# Fitting a minibinder to a lytic transglycosylase domain

The surface we are looking at is a patchwork of loops and short helical stretches, where aromatic and aliphatic side chains lie among polar groups and exposed backbone. It belongs to a lytic transglycosylase domain-containing protein from Myxococcia, and a 92-residue minibinder lies across it.

Here is the target: MDAEAVGRIVGEWNPSLSSVERDRIGAAVMRCQAQHALDPTLVTAMIWVESRGRPWARSPKGALGLMQVMPYMAEPFGLPGNFTTIESNVEAGCRILSDNIERLGEADGISAYFWGSNIRSAGYRNKVEAARERVRRELRS

And here is the starting binder: MSEEEEVSEMTLTDIKFQLKFIEFLIERFGFKPSDEEKKDLKEVEKLLKNGNKPSPELIKKLNKIFMKLIKEQHKKLKKKDDDDDDDDKYYK

Here is the predicted structure of the unmutated complex.
Amino acid sequence: MDAEAVGRIVGEWNPSLSSVERDRIGAAVMRCQAQHALDPTLVTAMIWVESRGRPWARSPKGALGLMQVMPYMAEPFGLPGNFTTIESNVEAGCRILSDNIERLGEADGISAYFWGSNIRSAGYRNKVEAARERVRRELRS
Amino acid sequence: MSEEEEVSEMTLTDIKFQLKFIEFLIERFGFKPSDEEKKDLKEVEKLLKNGNKPSPELIKKLNKIFMKLIKEQHKKLKKKDDDDDDDDKYYK
């Protein structure tokens, strides 16, 4: 899976993305692999689950962007002060996810992205795994 | 990437959406910008409406407003966690 494939897949999910935005997202996902050893299929799936590929998504509780990063995560993870751009938002989400996985293993690390310290169901993880399987199917087509 | 590099590389679209995030945070969390902050936000909005990129200095002021707002949001969410049970943890 490469940056072009990521950009194509997210562009199918969100047709309002420009070609430049698709390229920026693809590059950001591949930087997560290079810098955090995160599987691009996982990060792409997380983008779907969190924002449906909408770089400017906002939740009622104030989560922002493609990876739905809560601003209060900025200090503990040393996040860039401008984590609202495509690149910085994806990087922020990848730092959080990578730290979760390192501490808890992949399955619980994914769950903790939603639940934090108190994982109460597999529901979020199951959504991510379903999206991940869809990403794999899109790569084969 | 340094702050100066981020500011210089922000596209019009990036700046437009940062303004929208600022407006969202103001409305959602009841932040009241100072008169100077209001002036800066209006100037950014005016420039974007005309298709003009704000100066690097004005973009830095926009980013400072954003950083102030996320600190205020953090304080409100931290206080809410102290007062509430686990409901807020369902929505990362």

Every structure and binding effect we discuss is computed, and none is measured. Substitutions are always in the binder, and each trial is compared with the baseline, the best design up to that point.

## 1. Position 73

We begin with histidine in place of Gln73, and predicted binding is about level with the baseline. The glutamine hydrogen-bonds to the backbone of target Lys61 and rests on target Pro71, whereas histidine only grazes them. New contacts elsewhere, with target Lys61 and Asn82, may compensate. We keep glutamine.

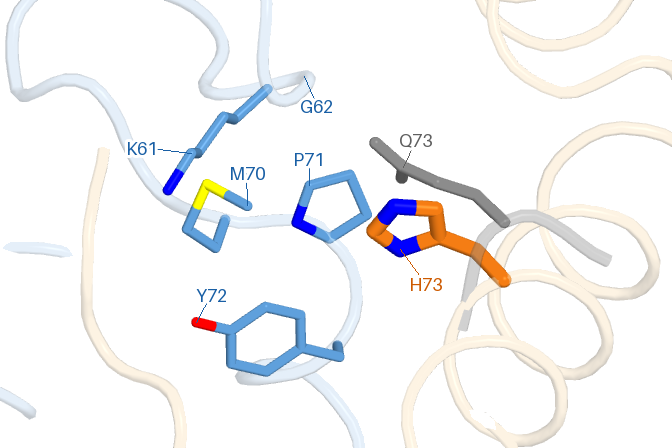
Histidine (orange) in place of Gln73 (gray), with target Lys61, Met70 and Pro71 in blue. The close-ups each come from a single predicted structure, whose polar contacts are dashed; the text goes by what most predictions agree on, which may be fewer bonds.

## 2. Position 86

With glutamate in place of Asp86, predicted binding holds steady. The aspartate, in the binder's tail, only brushes target Arg120, and glutamate finds no lasting partner. There seems little to lose here, and the baseline stands.

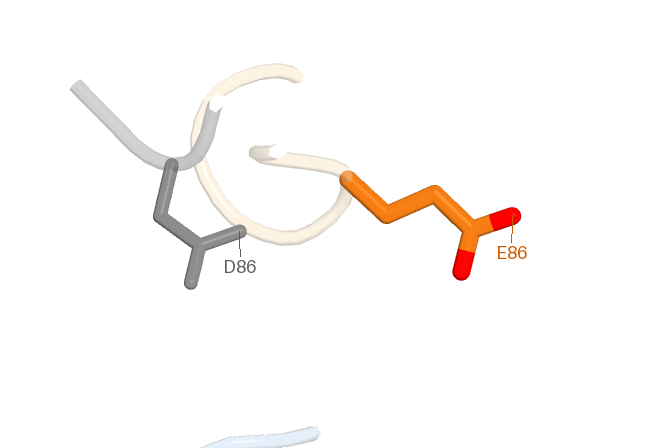
Glutamate in place of Asp86, with the old binder laid onto the new pose and no target residue near enough to draw.

## 3. Position 91

Under glutamate in place of Tyr91, modelled binding is essentially unaffected. The tail gives up its packing against target Lys61, and the binder shifts. In its second helix, Phe17 picks up target Leu64 and Thr84 while Phe21 and Phe24 shed contacts, apparently an even trade. Tyrosine stays.

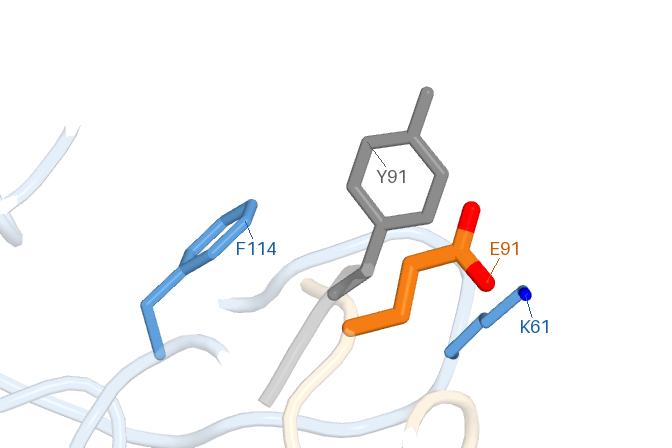
Glutamate in place of Tyr91, near target Lys61 and Phe114.

## 4. Positions 18, 24 and 90

Now we examine glutamate in place of Gln18, leucine in place of Phe24 and phenylalanine in place of Tyr90, and the result is a large predicted loss. No reliable pose emerges. In the baseline, Gln18 skims target Asn82 and Thr84, Phe24 covers target Arg58, Gly62 and Leu64, and Tyr90 meets target Phe114 and Trp115. Added charge or poorer packing could be responsible, and we discard all three substitutions.

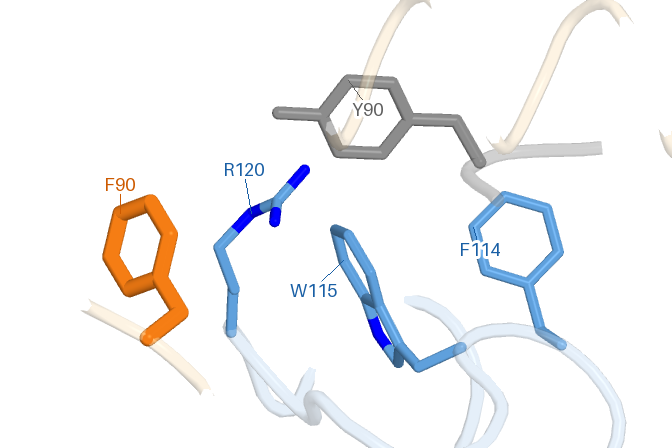
Phenylalanine in place of Tyr90, laid onto the earlier pose beside target Phe114, Trp115 and Arg120.

## 5. Position 66

With serine in place of Phe66, predicted binding weakens, and the binder's placement becomes uncertain. This ring reaches from the fourth helix onto target Leu64, Phe83 and Thr84. A small, polar serine presumably leaves that largely hydrophobic patch uncovered, so phenylalanine stays.

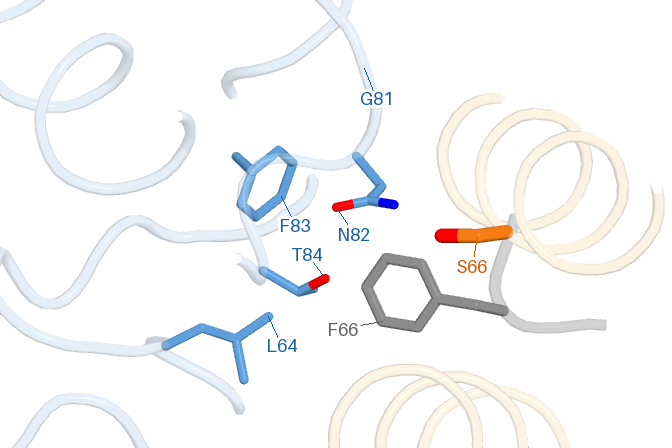
Serine in place of Phe66, facing target Leu64, Phe83 and Thr84.

## 6. Positions 70, 90 and 91

Under valine in place of Ile70, valine in place of Tyr90 and alanine in place of Tyr91, computed binding is better. Val70 retains target Pro71 but loses target Phe83. Meanwhile the tail rearranges: Ala91 takes over target Phe114 and Trp115 from Tyr90, Val90 makes a backbone hydrogen bond to target Tyr72, and Lys92 reaches target Glu50 and Met70. Smaller side chains may let the main chain settle closer, though no single substitution can claim the credit. This becomes the baseline.

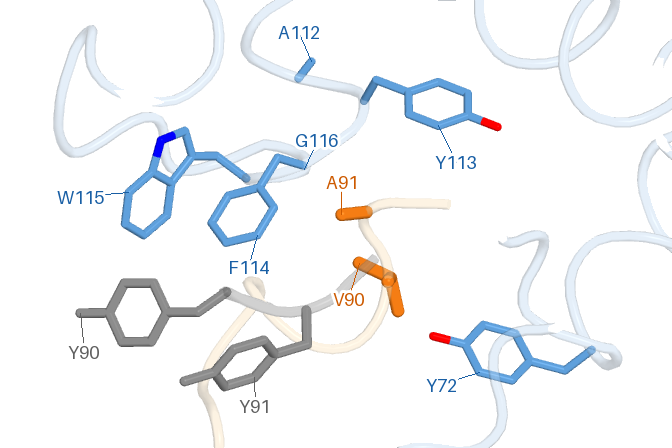
Valine in place of Tyr90 and alanine in place of Tyr91, with the old binder laid onto the new pose near target Tyr72, Phe114 and Trp115.

## 7. Positions 6, 66 and 67

For isoleucine in place of Glu6, arginine in place of Phe66 and leucine in place of Met67, the prediction is a loss relative to the baseline. The pose is unresolved. Glu6 ordinarily bonds to the backbone of target Asn82, and Met67 only skirts that loop. Putting a charge where Phe66 covers target Leu64 and Phe83 is the likeliest problem, though it is not isolated here. We keep none of them.

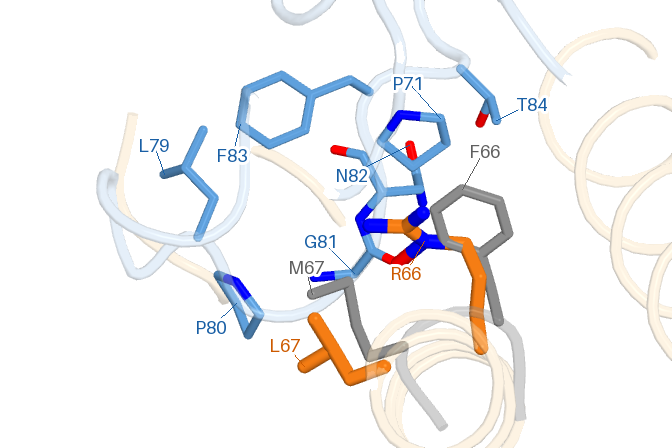
Arginine in place of Phe66 and leucine in place of Met67, near target Gly81, Asn82, Phe83 and Thr84.

## 8. Positions 11, 28 and 73

With isoleucine in place of Thr11, tyrosine in place of Arg28 and glutamate in place of Gln73, predicted binding weakens sharply. We get no trustworthy arrangement to inspect. Thr11 is marginal in the baseline, but Arg28 bonds to the backbone of target Pro60, and Gln73 lies on target Pro71. Losing that bond or putting charge against the proline might be costly. The baseline remains.

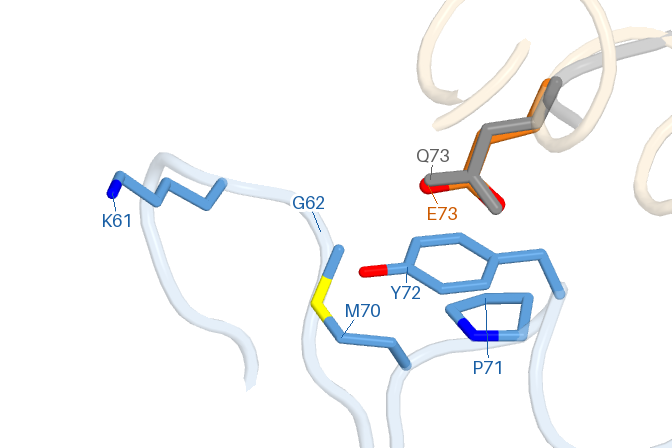
Glutamate in place of Gln73, laid onto the earlier pose near target Lys61 and Pro71.

## 9. Positions 6, 73 and 77

Under serine in place of Glu6, histidine in place of Gln73 and valine in place of Leu77, modelled binding is better. Ser6 maintains a hydrogen bond to target Asn82, and Val77 still meets target Tyr72. His73 keeps target Pro71 and adds a bond to the backbone of target Lys61, which the binder's Phe29 now also contacts. Histidine alone was neutral earlier, so its companions or the changed background probably matter. We carry all three forward.

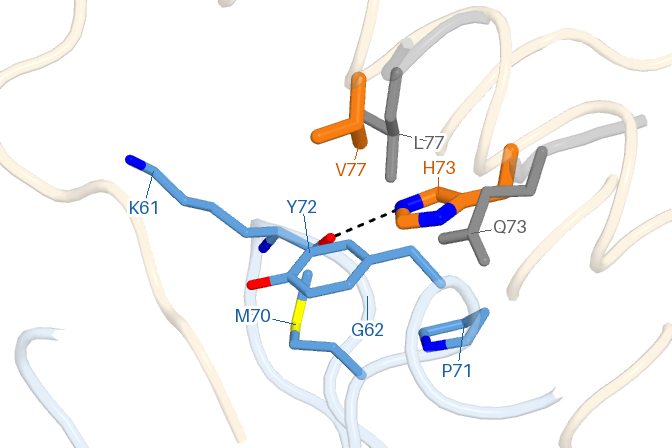
Histidine in place of Gln73 and valine in place of Leu77, beside target Lys61, Pro71 and Tyr72.

## 10. Positions 17, 29 and 73

Next come tyrosine in place of Phe17, tyrosine in place of Phe29 and lysine in place of His73, and the result is a predicted loss. Tyr17 adds a hydrogen bond to target Glu21. Tyr29 trades packing on target Lys61 and Gly62 for a backbone bond, while Lys73 loses histidine's hold on target Lys61 and Pro71. The new bonds apparently fail to repay what is lost, and the baseline stays.

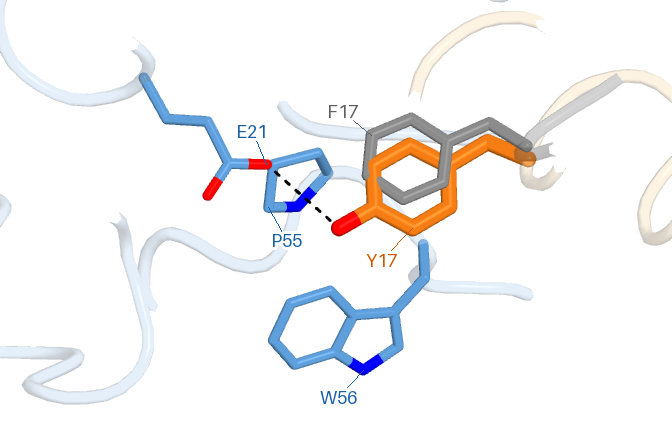
Tyrosine in place of Phe17, beside target Glu21, Pro55 and Trp56.

## 11. Position 18

With aspartate in place of Gln18, predicted binding falls steeply, leaving no dependable pose. Glutamine makes only glancing contact with target Gly81, Asn82 and Thr84. A carboxylate there may lose water without finding a countercharge, which would also fit the earlier glutamate variant. We set it aside.

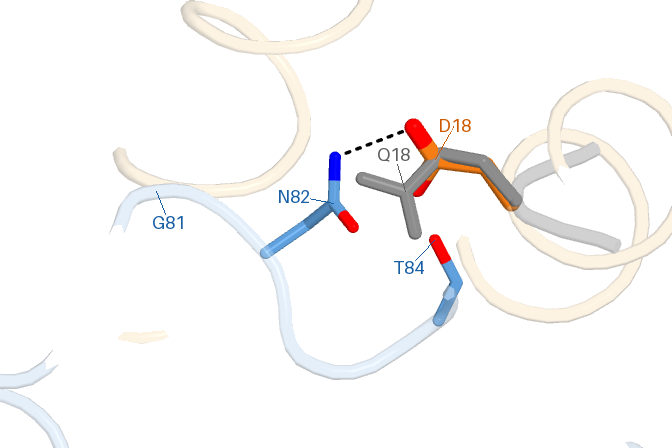
Aspartate in place of Gln18, near target Gly81, Asn82 and Thr84.

## 12. Positions 29, 86 and 89

Under aspartate in place of Phe29, glutamine in place of Asp86 and arginine in place of Lys89, computed binding is far worse. The binder cannot be placed with confidence. The two tail residues hardly engage the target in the baseline, so suspicion falls on losing the ring against target Lys61 and Gly62. Nothing carries forward.

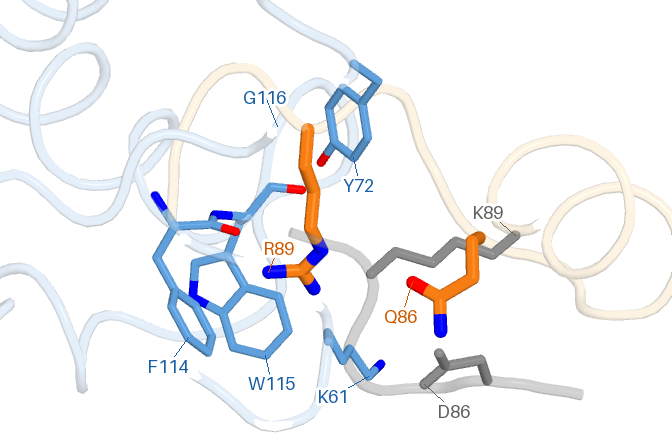
Glutamine in place of Asp86 and arginine in place of Lys89, laid onto the earlier pose near target Lys61, Phe114 and Trp115.

## 13. Position 18

We examine phenylalanine in place of Gln18, and the result is a predicted gain. The ring lies against target Asn82 and Thr84, which glutamine only skims, and the binder's Asp88 gains a salt bridge to target Lys61. Even polar residues offer carbon surfaces, and a broad, uncharged ring seems to suit these. Phe18 joins the baseline.

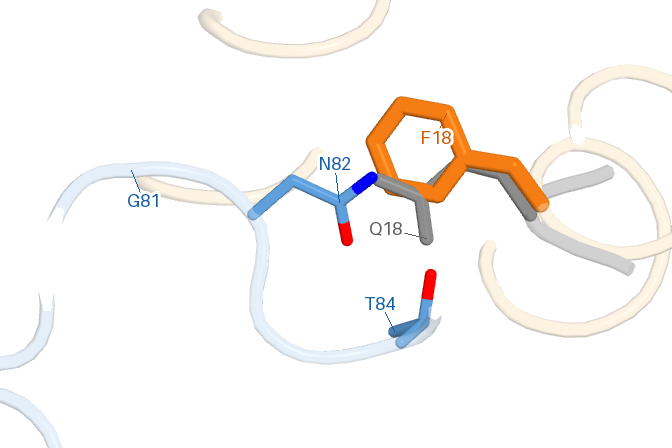
Phenylalanine in place of Gln18, beside target Gly81, Asn82 and Thr84.

## 14. Position 3

With aspartate in place of Glu3, predicted binding holds steady. Glutamate has no consistent partner, while aspartate bonds to the backbone of target Gly81. An exposed hydrogen bond may do little more than replace one to water. We keep glutamate.

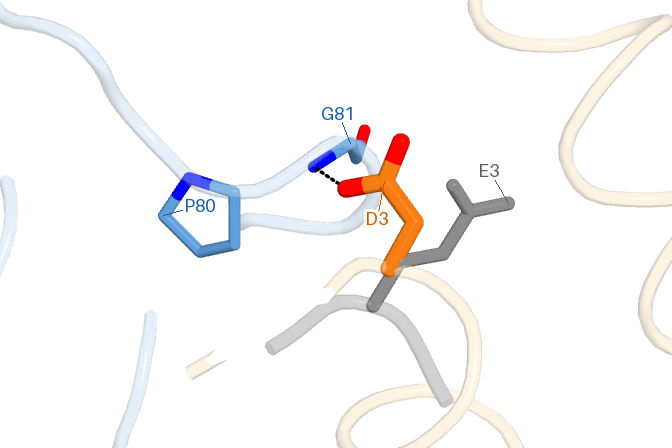
Aspartate in place of Glu3, near target Pro80 and Gly81.

## 15. Position 6

Under isoleucine in place of Ser6, modelled binding is far better. Serine by now has only a faint contact with target Asn82, whereas isoleucine nestles against target Pro80, Asn82 and Ser88. The binder's Met1 also engages target Glu87 and Glu91, suggesting that the branched side chain seats the first helix. This hints that isoleucine was not the trouble in trial 7. We adopt it.

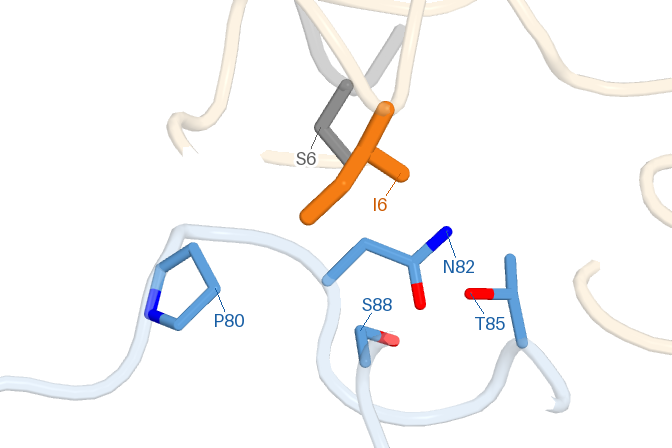
Isoleucine in place of Ser6, among target Pro80, Asn82 and Ser88.

## 16. Positions 18, 28 and 90

For glutamine in place of Phe18, glutamine in place of Arg28 and phenylalanine in place of Val90, the prediction is a large loss. Gln28 preserves the bond to target Pro60, and Phe90 keeps the one to target Tyr72 while moving its packing from target Met70 to Trp115. Gln18 exchanges ring packing for a bond to target Asn82. Met1 loses its contacts and Ile6 loses target Ser88, so a loosened first helix may contribute. The baseline holds.

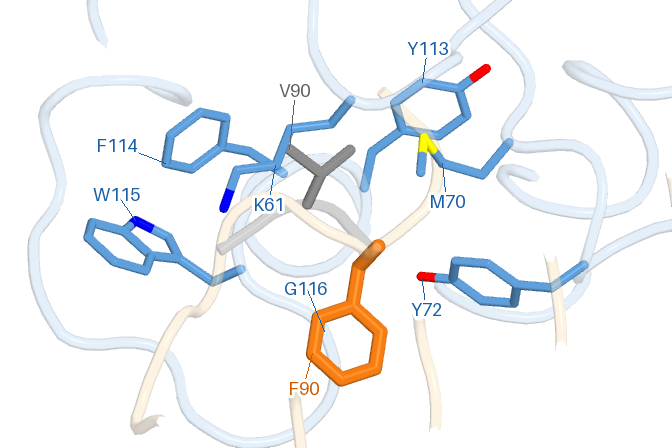
Phenylalanine in place of Val90, near target Met70, Tyr72 and Trp115.

## 17. Position 90

With tyrosine in place of Val90, predicted binding is about the same. Tyrosine keeps target Met70 and adds target Phe114, but gives up the backbone bond to target Tyr72. These changes seem to cancel, and valine stays.

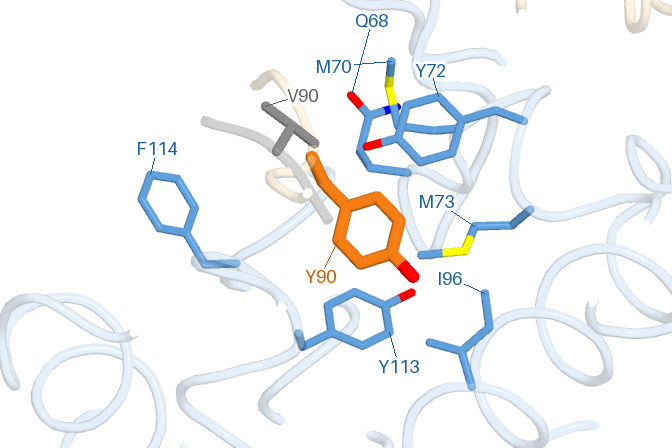
Tyrosine in place of Val90, near target Met70, Tyr72 and Phe114.

## 18. Position 18

Under glutamine in place of Phe18, computed binding is far worse. A hydrogen bond to target Thr84 replaces the ring's packing, and the same Met1 and Ile6 contacts disappear as in trial 16. This substitution could therefore account for that loss by itself. Phe18 and Ile6 flank target Asn82 and appear to work together, so we keep phenylalanine.

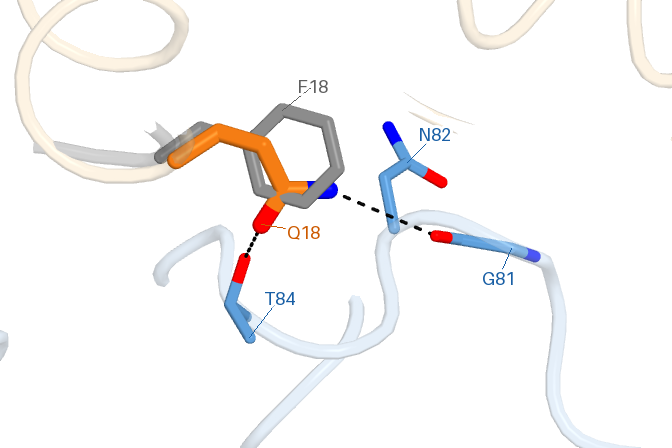
Glutamine in place of Phe18, beside target Gly81, Asn82 and Thr84.

## What this target wants

The best design comes from trial 15, and is predicted to bind far better than the start, with a confidently modelled interface. It carries Ile6, Phe18, Val70, His73, Val77, Val90 and Ala91.

Its sequence is: MSEEEIVSEMTLTDIKFFLKFIEFLIERFGFKPSDEEKKDLKEVEKLLKNGNKPSPELIKKLNKIFMKLVKEHHKKVKKKDDDDDDDDKVAK

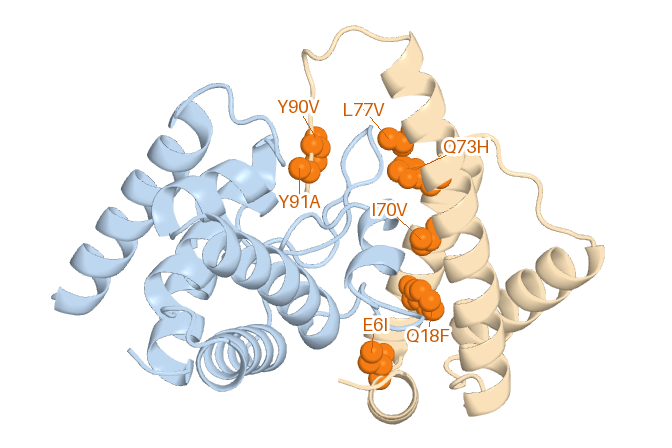
The final complex, with the target pale blue, the binder pale orange and side chains that differ from the start as orange spheres.

The predictions favor hydrophobic cover along the target loop from Pro80 to Thr84: a branched side chain at binder position 6 and aromatic rings at 18 and 66. These have the clearest support from single substitutions. Binder phenylalanines 17, 21, 24 and 29 extend that cover across target Trp56, Arg58, Gly62 and Leu64, though none is tested alone.

Around them, the favored design pairs binder Asp14 with target Arg24, bonds Arg28 and His73 to target backbone, and rests Val70 and Val77 on target Pro71 and Tyr72. Its tail uses backbone hydrogen bonds and a salt bridge from Lys92 to target Glu50, and accepts either valine or tyrosine at 90.

The predictions argue against acid or a return to glutamine at binder position 18, against serine at 66 and, less directly, against charge at 29, 66 or 73. On this surface, they favor preserving close packing over trading it for another hydrogen bond.